How does a binder grip a surface that mixes oily side chains, acidic ones and glycines with no side chain at all? That is the problem posed by this largely helical site on a DUF3263 domain-containing protein from Arthrobacter. The binder is a nanobody, numbered sequentially along its chain, as is the target. Every structure and change in binding described here is a computational prediction, not an experimental observation.

Target sequence: MISERDQQRRTCAAFRQTSLSLYELWLRYVGLGGNAGEEEVDAYLYSSLLLPAFERDMLAHAVNEFIAEQPAPPRAPYSGEGRGGS

Starting nanobody: QVQLVESGGGVVQPGRSLRLSCAASGSTSSINVMGWYRQAPGKQRELVASIRIDSGTTNYADSVKGRFTISRDNSKNTMYLQMNSLKPEDTAVYYCYAVPMRRSGGLLTLLGRYWGQGTQVTVSS

Computed backbone of the complex, before any changes:
Amino acid sequence: MISERDQQRRTCAAFRQTSLSLYELWLRYVGLGGNAGEEEVDAYLYSSLLLPAFERDMLAHAVNEFIAEQPAPPRAPYSGEGRGGS
Amino acid sequence: QVQLVESGGGVVQPGRSLRLSCAASGSTSSINVMGWYRQAPGKQRELVASIRIDSGTTNYADSVKGRFTISRDNSKNTMYLQMNSLKPEDTAVYYCYAVPMRRSGGLLTLLGRYWGQGTQVTVSS
């Protein structure tokens, strides 16, 4: 089990690596069932407020859902790729 | 185990109205939130509106507040999005979604999220 502060720092770090605005994150978060206002979410992400575990988990999930929606980076092909063609 | 089917999309002129429907079937008793996302070409998905099943609390994106209304008919397991004063900027594929949760020992646990197939809304002259 991670600490509340460790969860806050890691969620903020993940969020900062995305293209989401705070508003877009907040909308996704309330769309999952989050109860905190946009200003409370802002304060949590920048270490001015702690939130209950449910709210922290919903915020983390919203960030992770967005990350999962992003295209995977291209990978380097092997010499045999595409040869099943016809 | 939840299926969602959207309907009501179409092509309309600016300033007109549309009403989207989302019919839920299957194991619907665990659904805690329903709502609508939209995705315009070349843009990321964005939440439009949501409704909490237990309280009826609604949330709206600022871009649609005062124009769109989300509602629900419990007797038919159907959610609606009334879209008034439509603008070209509302052009998108609209997806309904549902969020099932499990209650255990006073805690809610997210079970995932179900999506509909999407319905196209086009607002143009």
């Amino acid at each position: 089990m991670i600490s509340e502060r460790d969860q806050q720092r890691r969620t903020c770090a993940a969020f900062r690596q995305t293209s989401l605005s705070l508003y877009e994150l907040w909308l996704r978060y309330v769309g999952l069932g989050g109860n905190a206002g946009e200003e409370e979410v802002d304060a949590y992400l920048y270490s001015s407020l702690l939130l209950p575990a449910f709210e922290r988990d919903m915020l983390a999930h919203a960030v992770n859902e967005f990350i999962a929606e992003q295209p995977a980076p291209p990978r380097a092909p092997y010499s045999g790729e595409g040869r099943g063609g016809s | 185990q939840v299926q969602l089917v959207e309907s009501g999309g179409g092509v309309v002129q600016p300033g007109r109205s549309l009403r989207l429907s989302c019919a839920a079937s299957g194991s619907t008793s665990s659904i805690n939130v329903m709502g609508w996302y939209r995705q315009a070409p070349g843009k990321q998905r964005e939440l439009v509106a949501s409704i909490r099943i237990d309280s009826g609390t609604t949330n709206y994106a600022d871009s649609v507040k005062g124009r769109f209304t989300i509602s629900r008919d419990n007797s038919k397991n159907t959610m609606y999005l009334q879209m008034n004063s439509l603008k070209p900027e509302d052009t998108a594929v609209y997806y309904c979604y549902a969020v099932p949760m499990r209650r255990s020992g006073g805690l809610l646990t997210l079970l995932g999220r179900y999506w509909g197939q999407g319905t196209q809304v086009t607002v143009s002259s």

Each mutant is made from, and compared with, the best design so far, called the parent sequence.

## Leucine at 97

What does Y97L do in CDR3? Predicted affinity decreases sharply. The binder's Tyr97 lies against target Gly31 and hydrogen-bonds to its backbone, which glycine leaves accessible. Leucine offers neither a flat ring nor a hydroxyl, and the mutant cannot be placed reliably on the target.

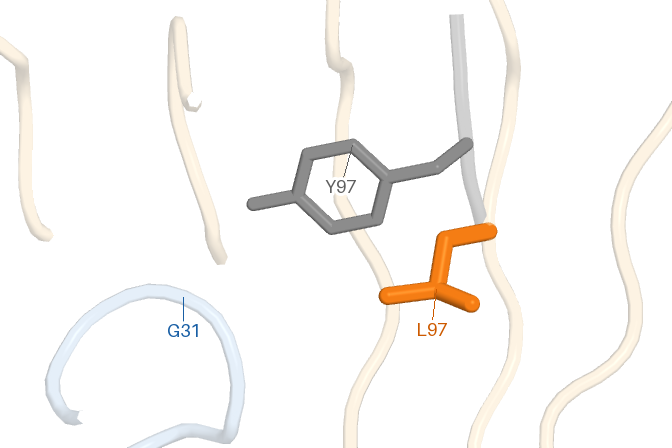
Y97L beside target Gly31, with the old side chain gray, the new one orange and target residues blue. The close-ups each come from a single predicted structure, whose polar contacts are dashed; the text goes by what most predictions agree on, which may be fewer bonds.

## Phenylalanine at 97

How does Y97F, which keeps the ring, compare? Predicted binding is reduced, though less severely. The binder's Phe97 still rests on target Gly31 but has no hydrogen bond. Since only the hydroxyl is removed, that bond probably contributes.

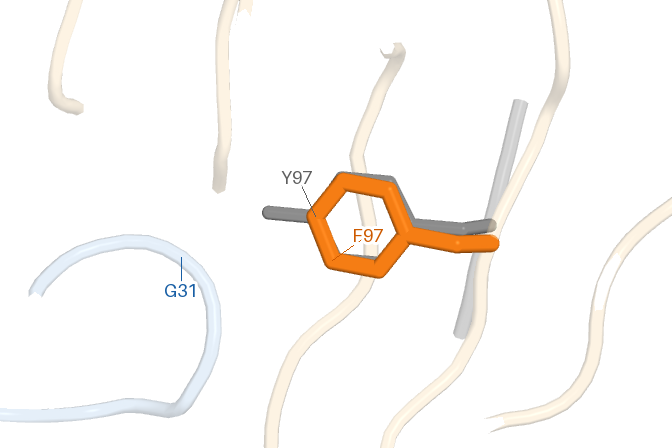
Y97F beside target Gly31.

## Glycine at 50

What follows from S50G in CDR2? Predicted affinity decreases. The binder's Ser50 only grazes target Val30 and Gly31, and glycine loses even that. A small side chain may help fill the space or steady the binder's strand.

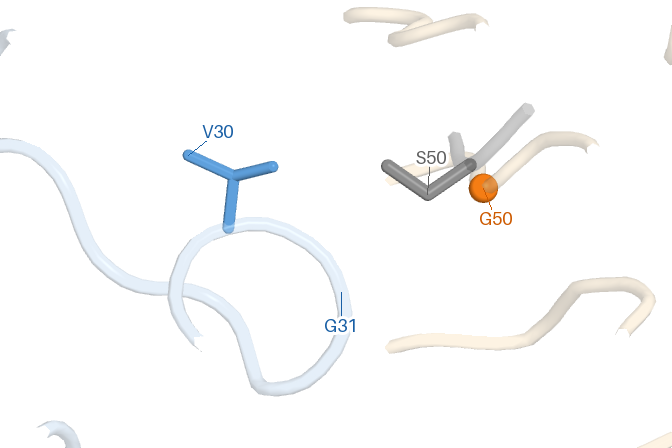
S50G with target Val30 and Gly31.

## Positions 59, 97 and 101

How does N59Q+Y97W+M101V fare across CDR2 and CDR3? Predicted binding is greatly reduced, and no dependable complex emerges. In the parent sequence, Asn59 leans on target Val30, Tyr97 holds target Gly31, and Met101 has no stable contact. Losing the tyrosine is a plausible cause, but the substitutions cannot be separated.

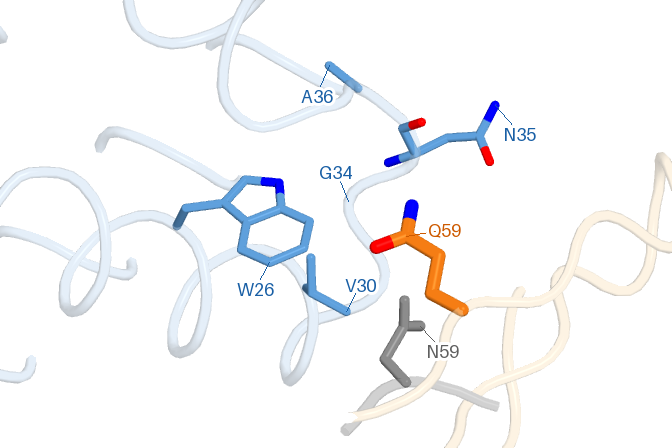
N59Q with target Trp26, Val30, Gly34, Asn35 and Ala36.

## Glycine at 113

What happens with R113G in CDR3? Predicted affinity decreases steeply. The binder's Arg113 lies against target Leu32 and forms a salt bridge with target Glu65. Glycine can do neither and may loosen the loop, and the modelled binding mode becomes uncertain.

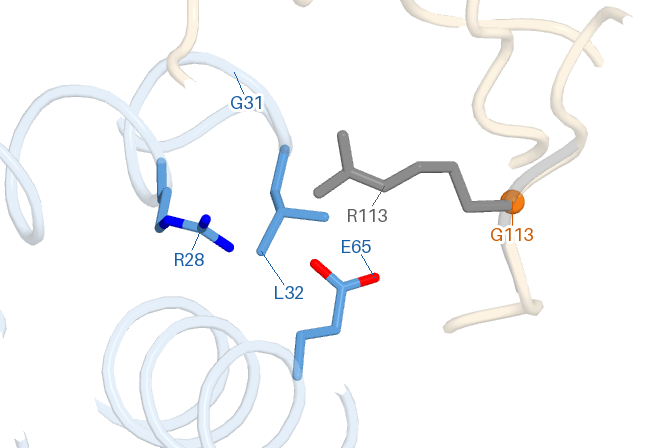
R113G laid onto the earlier design's pose, with target Arg28, Gly31, Leu32 and Glu65.

## Positions 52, 97 and 113

And R52F+Y97H+R113K, again spanning CDR2 and CDR3? Predicted binding is strongly reduced, with no trustworthy pose. The binder's Arg52 hydrogen-bonds to target Asn35 and the Gly33 backbone, which a phenylalanine side chain cannot do. Histidine is shorter than tyrosine, and lysine keeps arginine's charge but not its shape, so any of these could contribute.

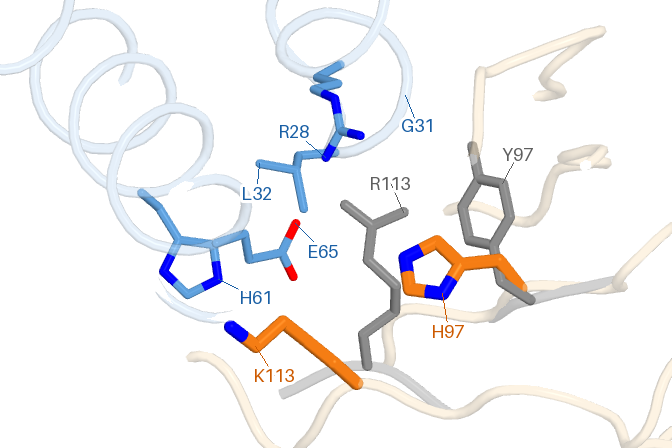
R113K and Y97H laid onto the earlier design's pose, with target Arg28, Gly31, Leu32, His61 and Glu65.

## Lysine at 110

What does L110K bring to CDR3? Predicted affinity increases, and this mutant becomes the parent sequence. The binder's Leu110 touched target His61, whereas the lysine has no lasting partner here. Elsewhere, binder Asn59 gains target Trp26 and binder Leu108 gains target Asp57, so the benefit may be indirect.

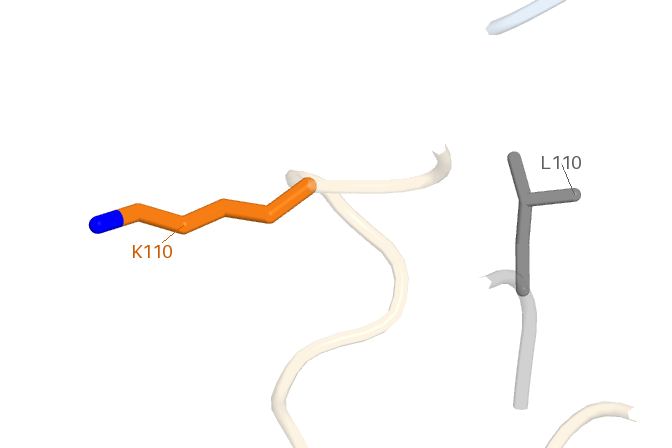
L110K with the old binder laid onto the new pose and no target residue near enough to draw.

## Threonine at 55

Does S55T in CDR2 matter? Predicted binding is essentially unchanged. Neither side chain engages the target steadily, which probably explains why the extra methyl group makes little difference. The substitution is not kept.

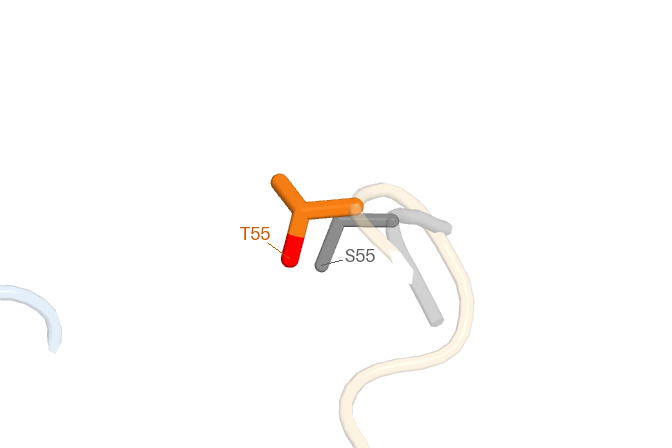
S55T, with no target residue near enough to draw.

## Positions 100 and 103

How does CDR3 respond to P100T+R103Y? Predicted binding is improved, and both substitutions carry forward. Neither original residue held the target, nor does Thr100. The binder's new Tyr103, however, packs against target Phe54 and Asp57 and hydrogen-bonds to the latter, a good use of a ring with a polar tip.

The pose also shifts. Binder Asn32 now bonds to the target's Leu32 backbone and binder Val33 moves from target Gly31 to Leu32 and Gly33, while framework Gln44 and Arg45 lose their bonds to target Gln70 and Arg28. Replacing the proline may share in the gain.

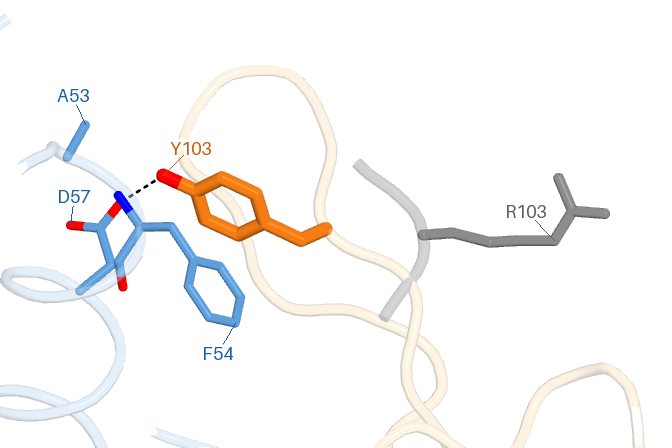
R103Y with the old binder laid onto the new pose, beside target Ala53, Phe54 and Asp57.

## Alanine at 50

What about S50A in CDR2? Predicted affinity increases, giving a new parent sequence. Like serine, alanine merely brushes target Val30. Around it, binder Leu47 gains Val30, binder Arg52 gains a salt bridge to target Glu55 while losing its packing on Gly33, and binder Thr57 bonds to target Asn35. Given the glycine result, a small nonpolar side chain seems to suit this spot.

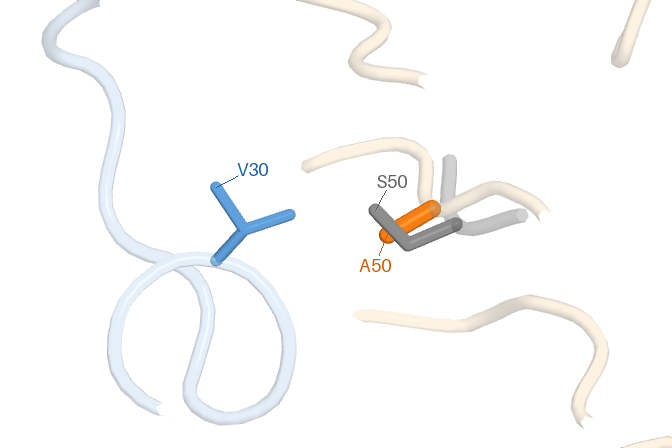
S50A beside target Val30.

## Positions 32 and 55

What comes of N32I+S55T, in CDR1 and CDR2? There is a large decrease in predicted affinity. The binder's Ile32 cannot make asparagine's hydrogen bond to the target's Leu32 backbone. Binder Ser55 by now bonds to target Asn35, and threonine loses that too, so its earlier neutrality may no longer apply.

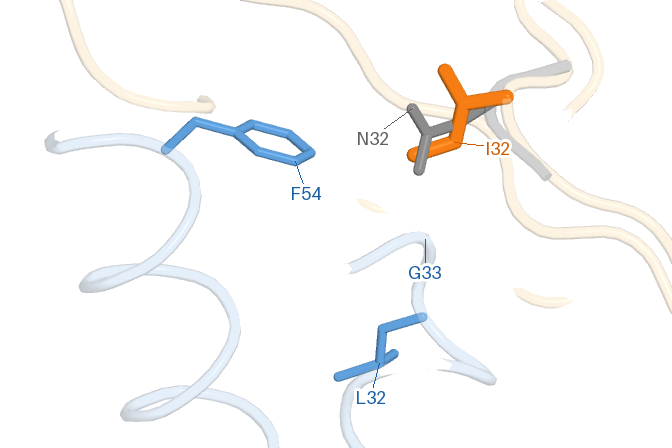
N32I with target Leu32, Gly33 and Phe54.

## Positions 97 and 103

How does Y97T+Y103L play out in CDR3? Predicted binding is reduced. The binder's Thr97 loses target Gly31, and its Leu103 keeps target Phe54 but loses Asp57 and Met58. The pose shifts, restoring the framework bonds to target Gln70 and Arg28 while CDR1 contacts disappear. Both shorter side chains seem to lack the needed reach, though their shares are unknown.

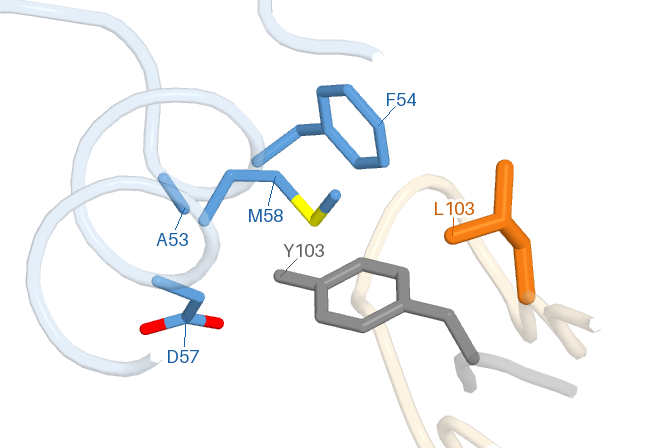
Y103L with target Ala53, Phe54, Asp57 and Met58.

## Isoleucine at 32

What does N32I do alone in CDR1? Predicted affinity decreases sharply. The hydrogen bond to the target's Leu32 backbone gives way to a glancing contact, and binder Arg52 loses target Phe54 and Glu55. In this parent sequence, isoleucine apparently gains too little packing to repay those losses.

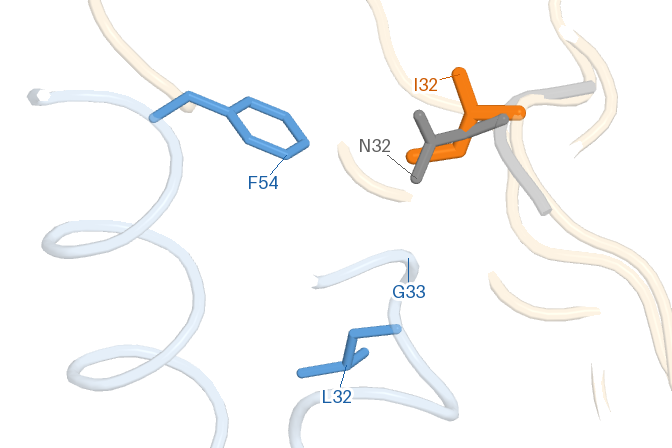
N32I with target Leu32, Gly33 and Phe54.

## Positions 32, 102 and 113

What if it is joined by CDR3 substitutions, as N32I+R102T+R113E? Predicted binding is improved, and all three enter the parent sequence. The binder's Ile32 now packs against target Phe54. Position 102 has no stable contact before or after, and Glu113 gives up arginine's salt bridge to target Glu65. Binder Met101 moves from target Phe54 to His61, while binder Leu108 trades His61 packing for Phe54.

Since N32I alone lowers predicted affinity, one or both CDR3 substitutions must change its context, perhaps by rearranging the loop. Arg113 is evidently dispensable in this setting.

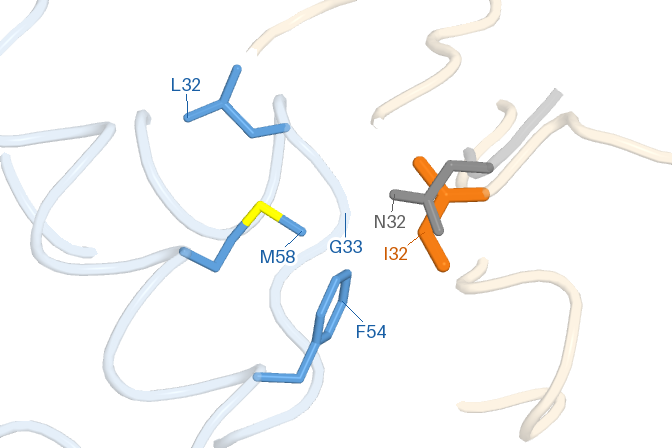
N32I with target Leu32, Gly33, Phe54 and Met58.

## Threonine at 32

Where does I32T in CDR1 lead? Predicted binding stays about the same, and the parent sequence is retained. The binder's Thr32 only skims target Leu32, Gly33, Phe54 and Met58. Isoleucine's firmer packing on Phe54 is therefore unlikely to explain the previous gain by itself.

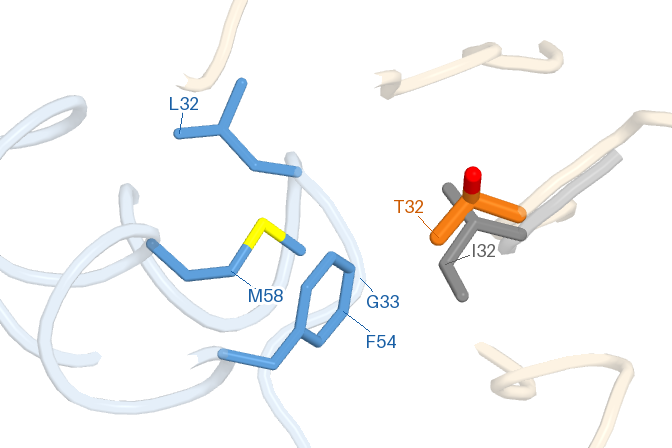
I32T with target Leu32, Gly33, Phe54 and Met58.

## Positions 52 and 97

What is the effect of R52T+Y97Q, in CDR2 and CDR3? Predicted affinity decreases greatly, and the mutant has no well-defined placement. The binder's Arg52 bonds to the target's Gly33 backbone, lies along Gly33, Asn35 and Phe54, and pairs with Glu55. Short, uncharged threonine is unlikely to do all that, and glutamine removes the ring that covers target Gly31. Either loss could be responsible.

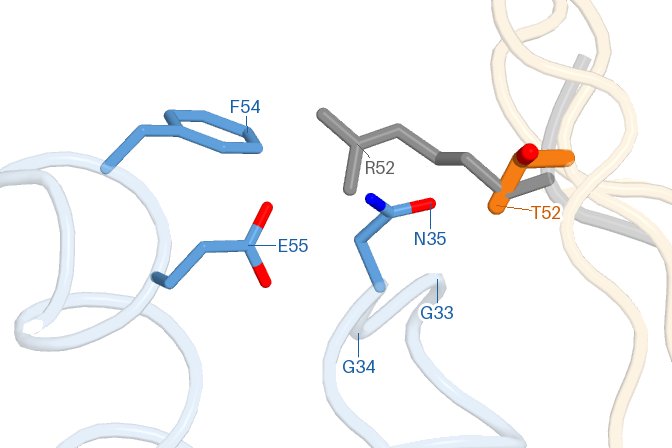
R52T laid onto the earlier design's pose, with target Gly33, Gly34, Asn35, Phe54 and Glu55.

## Positions 57, 103 and 110

How does T57S+Y103F+K110N turn out in CDR2 and CDR3? Predicted binding is much reduced. The binder's Ser57 loses threonine's bond to target Asn35, and its Phe103 keeps target Phe54 but not Asp57. Binder Lys110 by now forms a salt bridge with target Glu65, which asparagine drops, and binder Glu113 ends up near that like charge. These polar losses may add up.

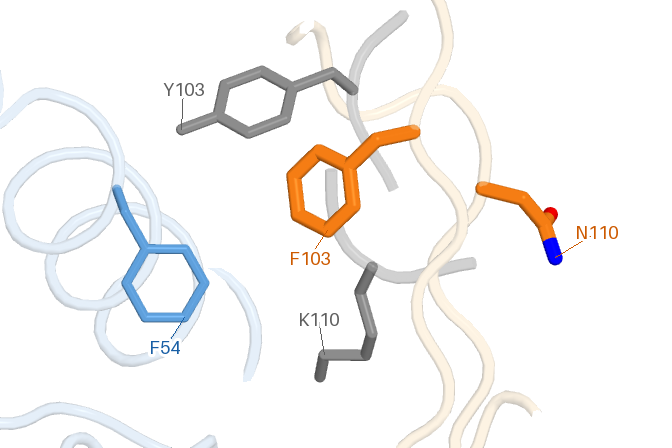
Y103F and K110N with the old binder laid onto the new pose, and target Phe54.

## Positions 32 and 103

What does I32R+Y103F do in CDR1 and CDR3? Predicted affinity decreases by a wide margin. The binder's Arg32 finds no stable partner where isoleucine met target Phe54, and its Phe103 again loses target Asp57. Binder Arg52 also lets go of target Phe54 and Glu55. The missing hydroxyl, a bulky charge in nonpolar surroundings, or both may be the cause.

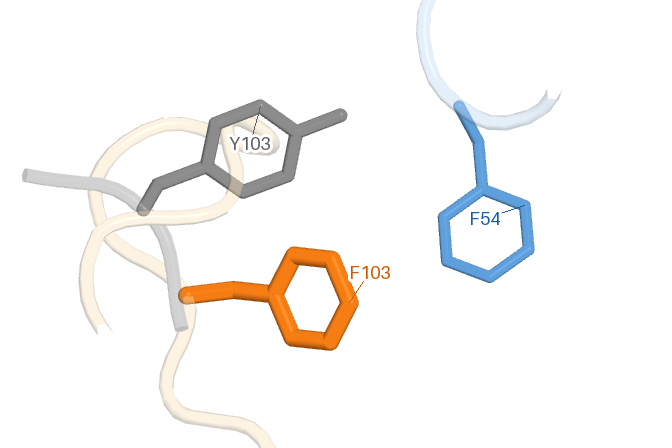
Y103F with the old binder laid onto the new pose, beside target Phe54.

## Positions 33, 50 and 108

How does V33Q+A50E+L108V fare, with a substitution in each CDR? Predicted binding is heavily reduced, and no credible pose remains. In the parent sequence, Val33 sits on target Leu32 and Gly33, Ala50 is next to target Val30, and Leu108 covers target Phe54, Asp57 and Met58. Larger polar side chains may crowd the first two spots, and valine may be too short for the third, but none is tested alone.

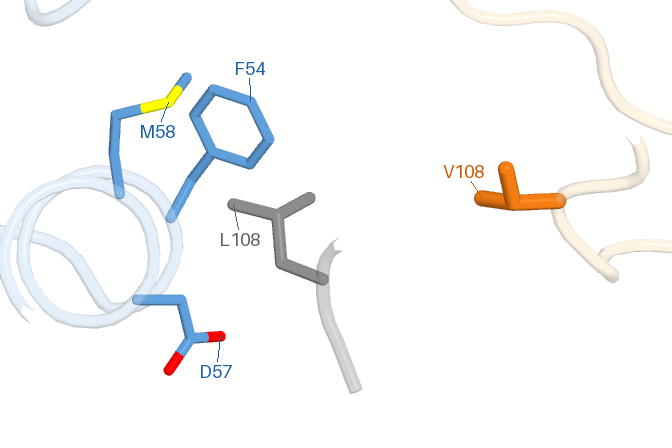
L108V laid onto the earlier design's pose, with target Phe54, Asp57 and Met58.

## What this target wants

The best design is N32I+S50A+P100T+R102T+R103Y+L110K+R113E. Its predicted affinity is far higher than that of the starting nanobody, and its interface is modelled with confidence.

Final nanobody: QVQLVESGGGVVQPGRSLRLSCAASGSTSSIIVMGWYRQAPGKQRELVAAIRIDSGTTNYADSVKGRFTISRDNSKNTMYLQMNSLKPEDTAVYYCYAVTMTYSGGLLTKLGEYWGQGTQVTVSS

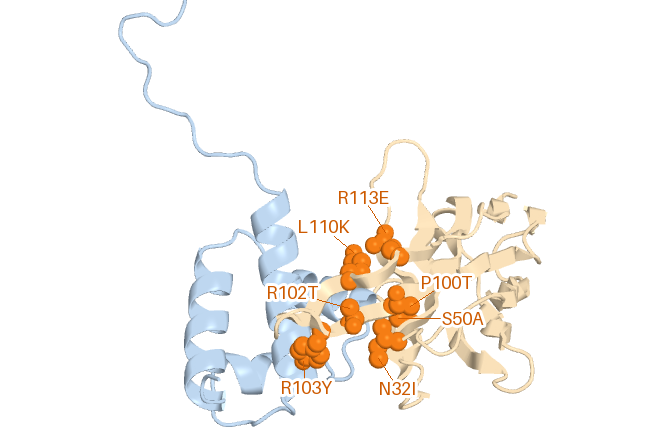
The final complex, with the target pale blue, the binder pale orange and side chains that differ from the start as orange spheres.

At the target's glycine-rich stretch, the predictions favor side chains that both pack and bond to backbone: binder Tyr97 at Gly31, and binder Arg52 at Gly33, from where it also reaches Glu55. Every mutant lacking Tyr97 ranks below its parent sequence. Small hydroxyl side chains at binder positions 55 and 57 serve target Asn35.

Along the helices, the predictions favor nonpolar cover with well-placed polar groups. Binder Tyr103, Leu108 and Met101 span target Phe54, Asp57, Met58 and His61, with the tyrosine bonding to Asp57, while binder Lys110 pairs with target Glu65. Binder Leu47 and Asn59 cover target Trp26, Leu27 and Val30, and binder Val33 rests on target Leu32. Alanine does best of the residues tried at binder position 50, and isoleucine or threonine serves at 32 once CDR3 carries Thr102 and Glu113.

The predictions disfavor removing the hydroxyl of binder Tyr97 and using glycine at binder positions 50 or 113. Less certainly, because these substitutions come only in combinations, they disfavor replacing binder Arg52 or Tyr103 and placing long polar side chains at binder positions 32, 33 or 50. As N32I shows, a substitution's predicted effect can reverse when the rest of the binder changes.